Our starting design was a 77-residue minibinder, modelled with a small sheet and two helices resting against a response regulator from Fretibacterium.

The target sequence: MPRNVFIIDDADFMIDMIRMILEDADYRVVGASTDSVIALSQLRELAVAPKPTAVDIVIVDLHMPKLDGFETVRRLREIFPTAKVLLVTANSSLPVALKARELKIDGFVVKPFEPEVLVEQIARLA

The starting binder: SIEELEKLGVKALYFKYLKNGDFLLAAQKDNTLYVFAIKGDDVSLVFAEEDASEDVDMLEVMEIVDEVAEELEKANQ

Structure prediction before any mutation:
Amino acid sequence: MPRNVFIIDDADFMIDMIRMILEDADYRVVGASTDSVIALSQLRELAVAPKPTAVDIVIVDLHMPKLDGFETVRRLREIFPTAKVLLVTANSSLPVALKARELKIDGFVVKPFEPEVLVEQIARLA
Amino acid sequence: SIEELEKLGVKALYFKYLKNGDFLLAAQKDNTLYVFAIKGDDVSLVFAEEDASEDVDMLEVMEIVDEVAEELEKANQ
């Protein structure tokens, strides 16, 4: 069962909310960042540490100032190729869903969302 | 076709992959919930429900998609 989650979202409030929801549901948040470039560096450190930390799920915000969520997904998969990716977005347009399909992104959650929707979406990634 | 689907202007709500890799998409236009099966470039409408409320119950949507997926998986057996 995947338990280790990394959160990438440029809003601190969103990170705090997602962390609280997931930890209440017995997931372990192993890292988070408001900056996608910093997030990728942190993910690399987790992978190469003397005792590496597995990252089972990455939650990625689509709309971020420096690097968009799709490019972030491409890069994080070079680090953790088997991690499940859940995209979080306010943009529920069909092109977004089709791009997610192209990149084999595992799911998406549309903002705003209820806590139970997030938990159920993550549970369905297995 | 995907081109025809793009012209509908649907709001994507949820998606799921079937075991064979096909893409199952729940989408909404106006007050209608649709579920499409997408196989390569081919699009099939496999479920529709008119008069869905504008306040979409996402747990219900996910249950519907799970049921549709289960039926499609049995047909693929």

The binder's first strand ran through the middle of the interface: A12 made a backbone hydrogen bond with the target's S92, F15 lay against the target's A100 and I105 through F108, and Y17 hydrogen-bonded to the target's I105 backbone. On one side, the binder's first helix covered the target's L94 and L98, while binder F23, I38 and G40 met the target's R101. On the other, its second helix reached the target helix bearing V117, Q121 and R124.

Every structure and outcome here was computed, by comparing predicted complexes, and none was measured.

With A12V/Y17W/F23M, binding would probably be compromised relative to the start. Valine added packing on the target's L94 and A97, tryptophan reached its R101 and D106, and methionine stayed on R101. These contacts did not explain the decline.

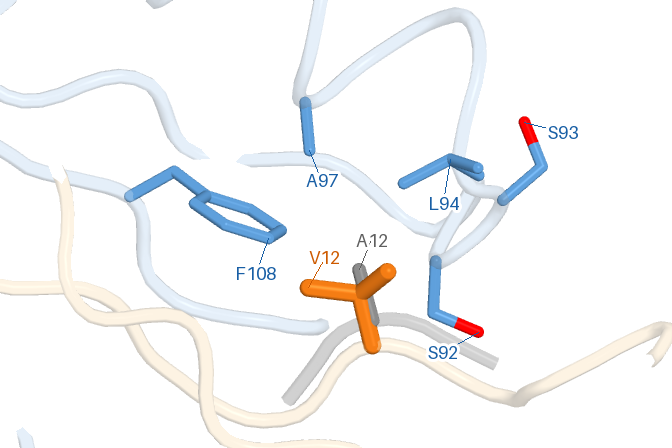
A12V near the target's S92, L94, A97 and F108, with the old side chain gray, the new one orange and target residues blue. Each close-up shows one of several predicted models, with close polar atoms joined by dashes; the discussion ignores those that don't recur across predictions.

Predicted affinity for E6A/A12R/L25I went down sharply, and the model could not place the binder reliably. A12 had sat close against the target's F108, where a long, charged arginine was plausibly hard to accommodate.

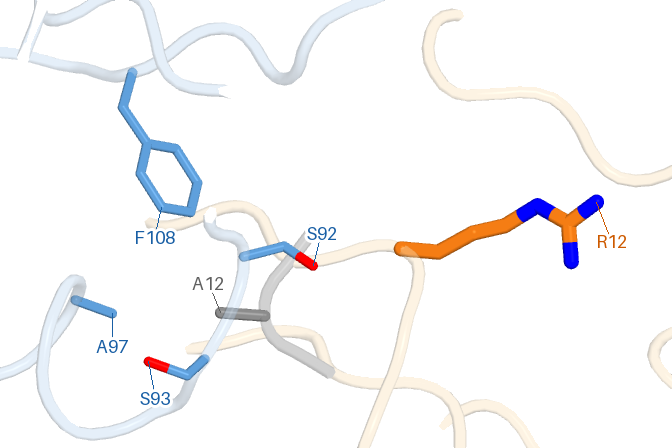
A12R, laid onto the earlier design's pose, near the target's S92, A97 and F108.

According to the structural model, Y14R/F23M/L25M/L59A greatly decreased binding, leaving no trustworthy complex. Y14 had rested on the target's Q121, and L59 on its E116, V117 and E120. Arginine may have been repelled by the target's nearby R124, and alanine offered less surface for packing.

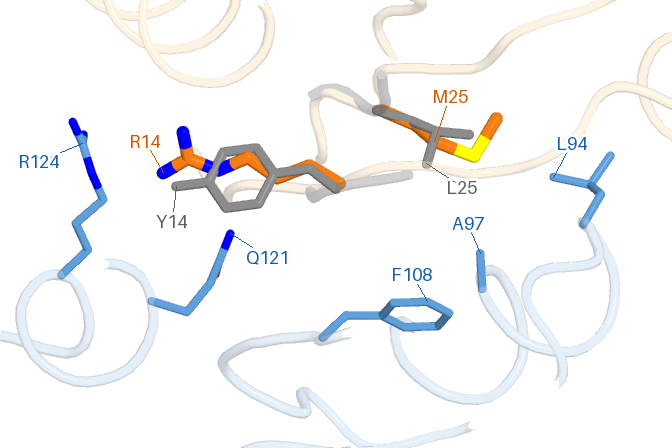
Y14R and L25M with the target's L94, A97, Q121 and R124.

I2T/K11R/M58K came out as probably a neutral change. Lysine kept methionine's packing on the target's V117 and added hydrogen bonds to the backbone of its V110 and P112, while R11 only grazed the target's S92. The starting design remained the current lead.

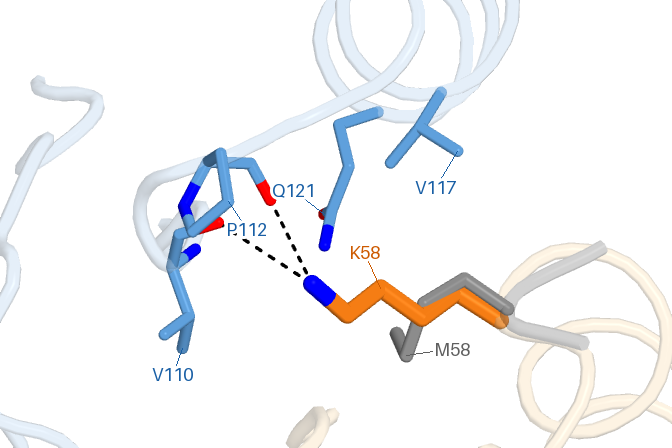
M58K with the target's V110, P112 and V117.

Set against the current lead, V10G/A12V/L25A/D66N was predicted to bind worse. V12 again reached the target's L94 and A97, but glycine and alanine withdrew from that patch, and neutral asparagine gave up the salt bridge to the target's R124. Those losses may have outweighed the added packing.

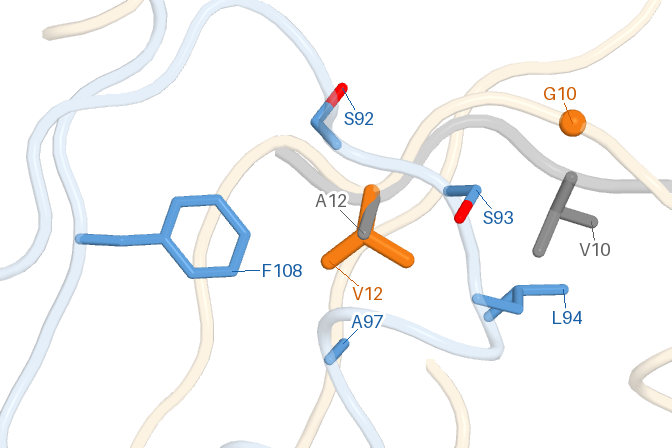
A12V and V10G with the target's S92, L94, A97 and F108.

K11M/Y17R/D66P made for a far worse binder in the prediction, with no dependable pose. Arginine replaced a ring that had lain on the target's positively charged K104. Proline removed the salt bridge to the target's R124 and could also have distorted the binder's second helix.

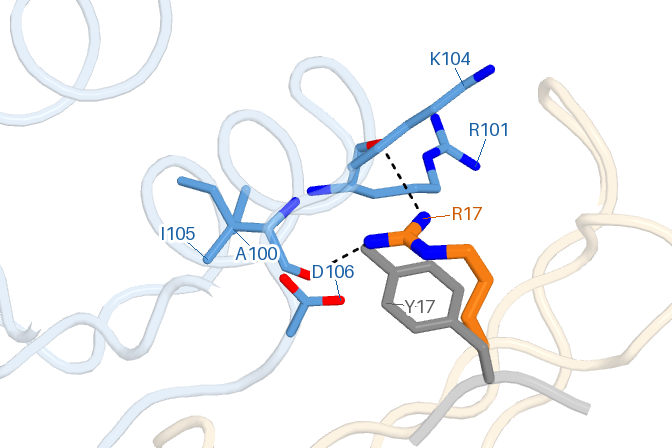
Y17R with the target's R101, K104 and I105.

With V10N/Y17M/M62G, binding would probably be badly compromised, and the model found no convincing arrangement. M62 had spanned the target's V117, E120, Q121 and R124, which glycine could not do. The variant also lost the ring at position 17 and put a polar group where V10 had met the target's L94.

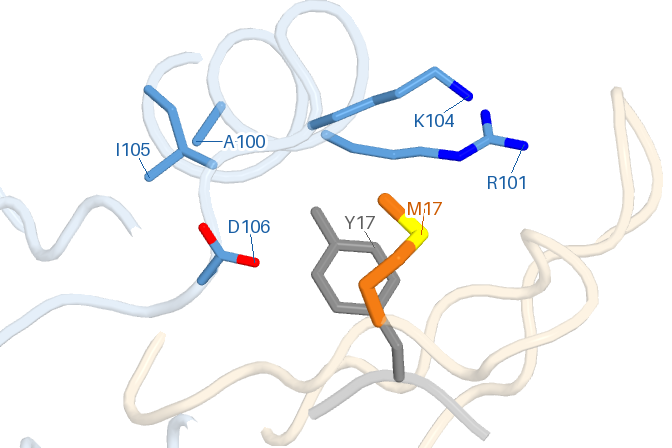
Y17M with the target's R101, K104 and I105.

Predicted affinity for E6K/F23W/K39L fell steeply. K6 still lay on the target's L94 and L98, and W23 reached L98 as well as R101. However, binder I38 and G40 lost their hold on R101, and A12 left the target's F108, suggesting that the larger ring may have shifted the fit.

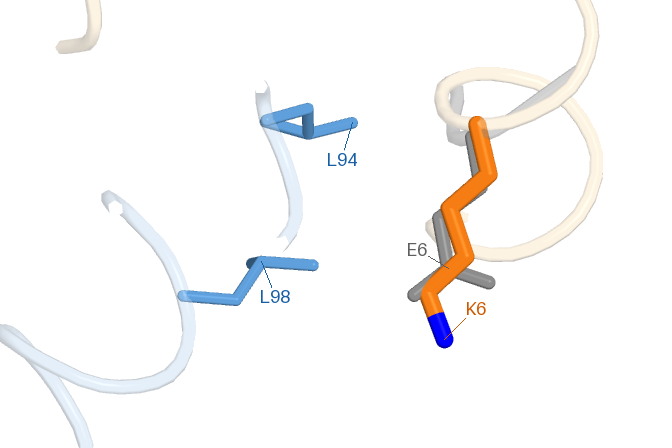
E6K with the target's L94 and L98.

According to the model, E6F/K11R/L25A/I38G strongly decreased binding, and the binder's placement became uncertain. Glycine removed the side chain that had packed on the target's R101, and it tends to destabilize strands. With L25 also trimmed, the sheet may have been weakened.

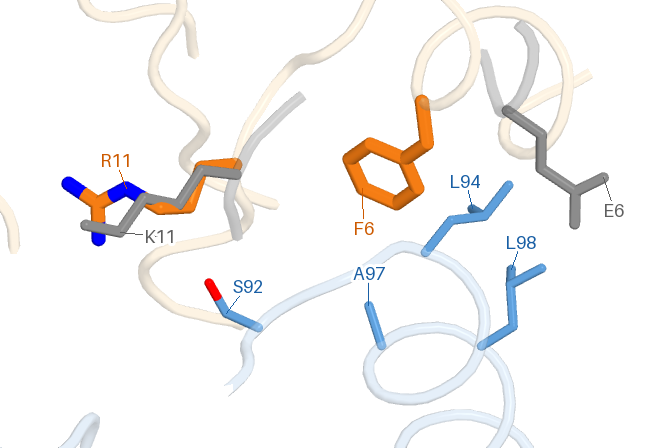
E6F and K11R with the target's S92, L94 and L98.

L25Q/I38L/K39L was probably a much worse binder. L38 kept the packing on the target's R101 and Q25 gained contact with its L94, while binder E6 slipped off L94 and M62 off the target's V117. A polar amide beside leucine may have been unfavorable, but the contacts hardly explained so large a drop.

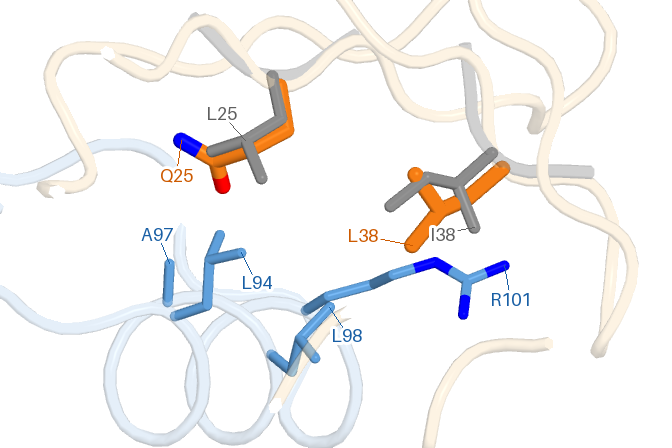
I38L and L25Q with the target's L94, A97 and R101.

When E6L/K11R/Y17W/K39S was compared with the current lead, its predicted binding was better. Leucine replaced a charged side chain on the target's hydrophobic L94 and L98, and also reached P95. Tryptophan kept the hydrogen bond to the target's I105 backbone and lay against both R101 and K104, whose long, cationic side chains often pair well with aromatic rings. R11 and S39 made only glancing contact. No mutation could be credited alone, and all four were carried forward as the new lead.

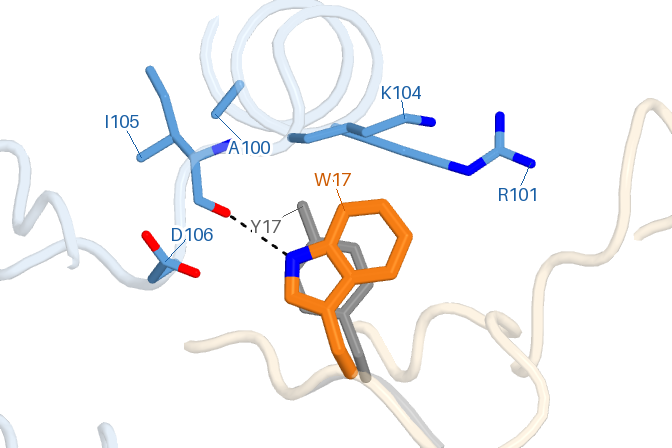
Y17W with the target's R101, K104 and I105.

On that lead, A12V/Y14N/A52I made for a better predicted binder. Valine, a residue well suited to strands, kept the backbone bond to the target's S92 and extended alanine's packing from F108 to L94 and A97. Asparagine traded tyrosine's packing on the target's Q121 for a hydrogen bond, while I52 made no lasting contact. A12V had also appeared in variants that fared worse, so its own contribution remained uncertain. This variant became the current lead, with all three mutations kept.

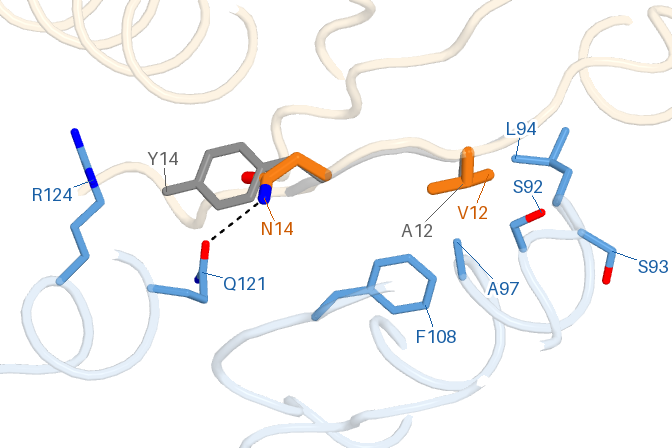
A12V and Y14N with the target's S92, L94, A97, F108 and Q121.

With V12E/F23Y/S39A/D66L, binding would probably be severely compromised, and no reliable complex emerged. Glutamate brought a charge into the hydrophobic space among the target's L94, A97 and F108, and leucine could not form the salt bridge to its R124. Either might have been costly.

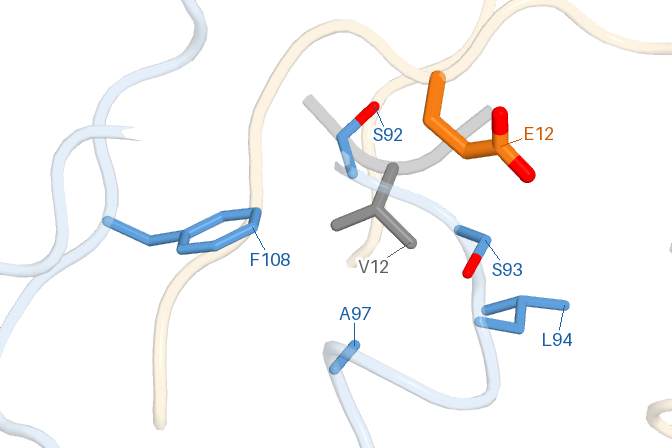
V12E with the target's S92, L94, A97 and F108.

Predicted affinity for F23M/F47Y/E63D went down, even though D63 gained a salt bridge to the target's R124. Y47 made no steady contact, and binder V10 left the target's L94. M23 still touched the target's R101, but a flexible chain perhaps supported that arginine less well than a flat ring.

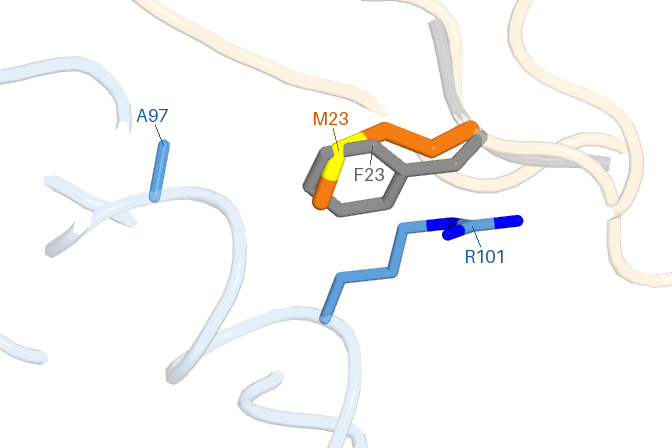
F23M with the target's A97 and R101.

According to the model, L5I/F23Y/M58L/L59R greatly decreased binding. Y23 gained a hydrogen bond to the target's A97 backbone and L58 reached its V110, but R59 lost leucine's packing on its E120. Binder D66 no longer packed on the target's R124, and binder K16 now sat close to that arginine, so repulsion may have contributed.

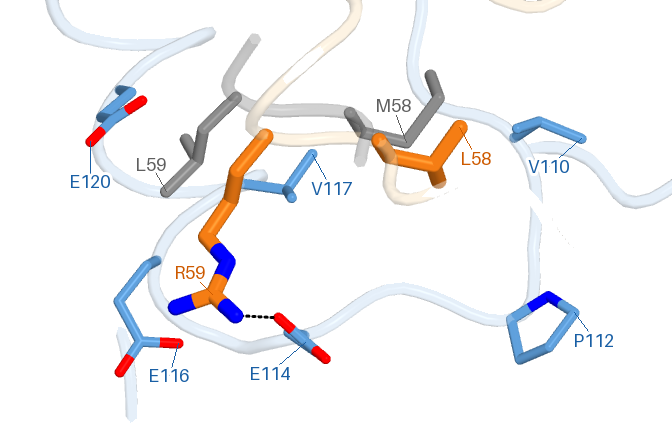
L59R and M58L with the target's V110, E116, V117 and E120.

W17Y/F23M/D66A was probably a worse binder. Tyrosine held the hydrogen bond to the target's I105 but lost tryptophan's contact with K104, and alanine gave up the salt bridge to R124. Binder L6, V10 and F15 also lost some packing, suggesting a looser fit overall.

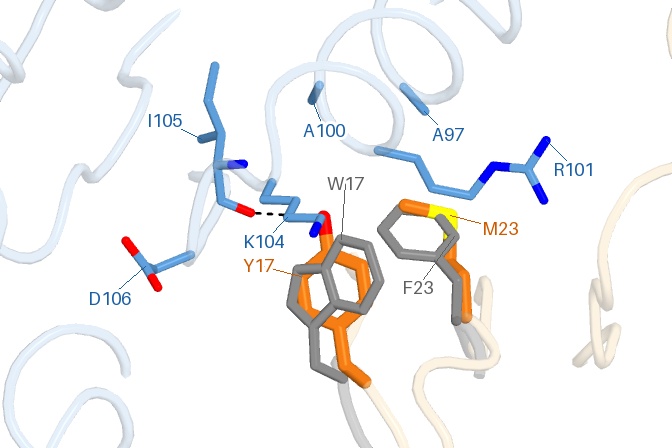
W17Y and F23M with the target's R101, K104 and I105.

Compared with the current lead, L5F/V10A/F15A/D66R was predicted to bind far worse, without a credible pose. Alanine removed the ring that had covered the target's A100, I105, G107 and F108, and R66 put a positive charge opposite the target's R124. Both were plausible causes.

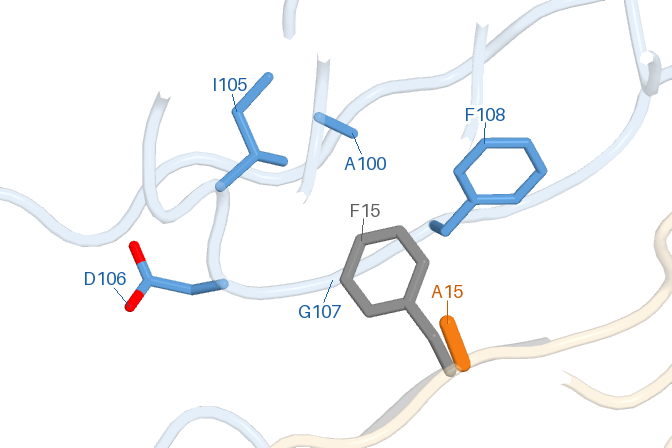
F15A with the target's A100, I105, G107 and F108.

V12L/F23M/D66P made for a far worse predicted binder, which the model could not dock with confidence. Leucine may have been too long for the space valine filled by the target's A97 and F108, although the lost ring at position 23 and the helical proline could equally have been responsible.

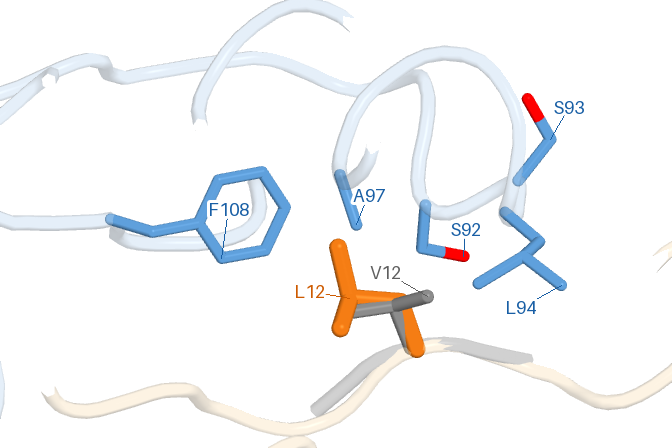
V12L with the target's S92, L94, A97 and F108.

The best design overall therefore carried E6L/K11R/A12V/Y14N/Y17W/K39S/A52I. It had a confidently modelled interface and was predicted to bind far better than the start.

Its sequence: SIEELLKLGVRVLNFKWLKNGDFLLAAQKDNTLYVFAISGDDVSLVFAEEDISEDVDMLEVMEIVDEVAEELEKANQ

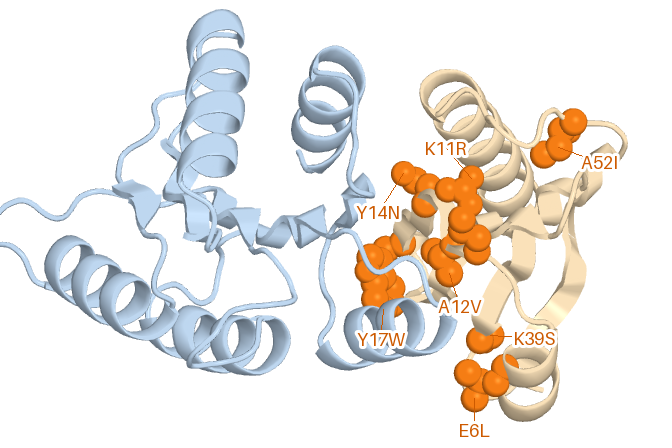
The whole final complex, target pale blue and binder pale orange, with side chains that differ from the start as orange spheres.

So what did this target want? Mutations always came in groups, so the lessons for single positions are inferences. The predictions favored hydrophobic cover for the target's L94, P95, A97 and L98, supplied by binder L5, L6, V10 and L25, with a compact valine at 12 whose backbone bonded to the target's S92. They favored aromatic rings in the middle: F15 over the target's A100, I105 and F108, W17 against its R101 and K104, and F23 beside I38 on R101. Along the target's helix, they favored N14 bonding to Q121, binder L59 and M62 packing across E116 to R124, and an acidic D66 facing R124.

The predictions argued against long or charged residues at binder position 12, losing the rings at 15 and 17, replacing F23 or D66, and putting glycine or proline into the contacting helices and strands. Extra hydrogen bonds or salt bridges did not by themselves ensure better predicted binding.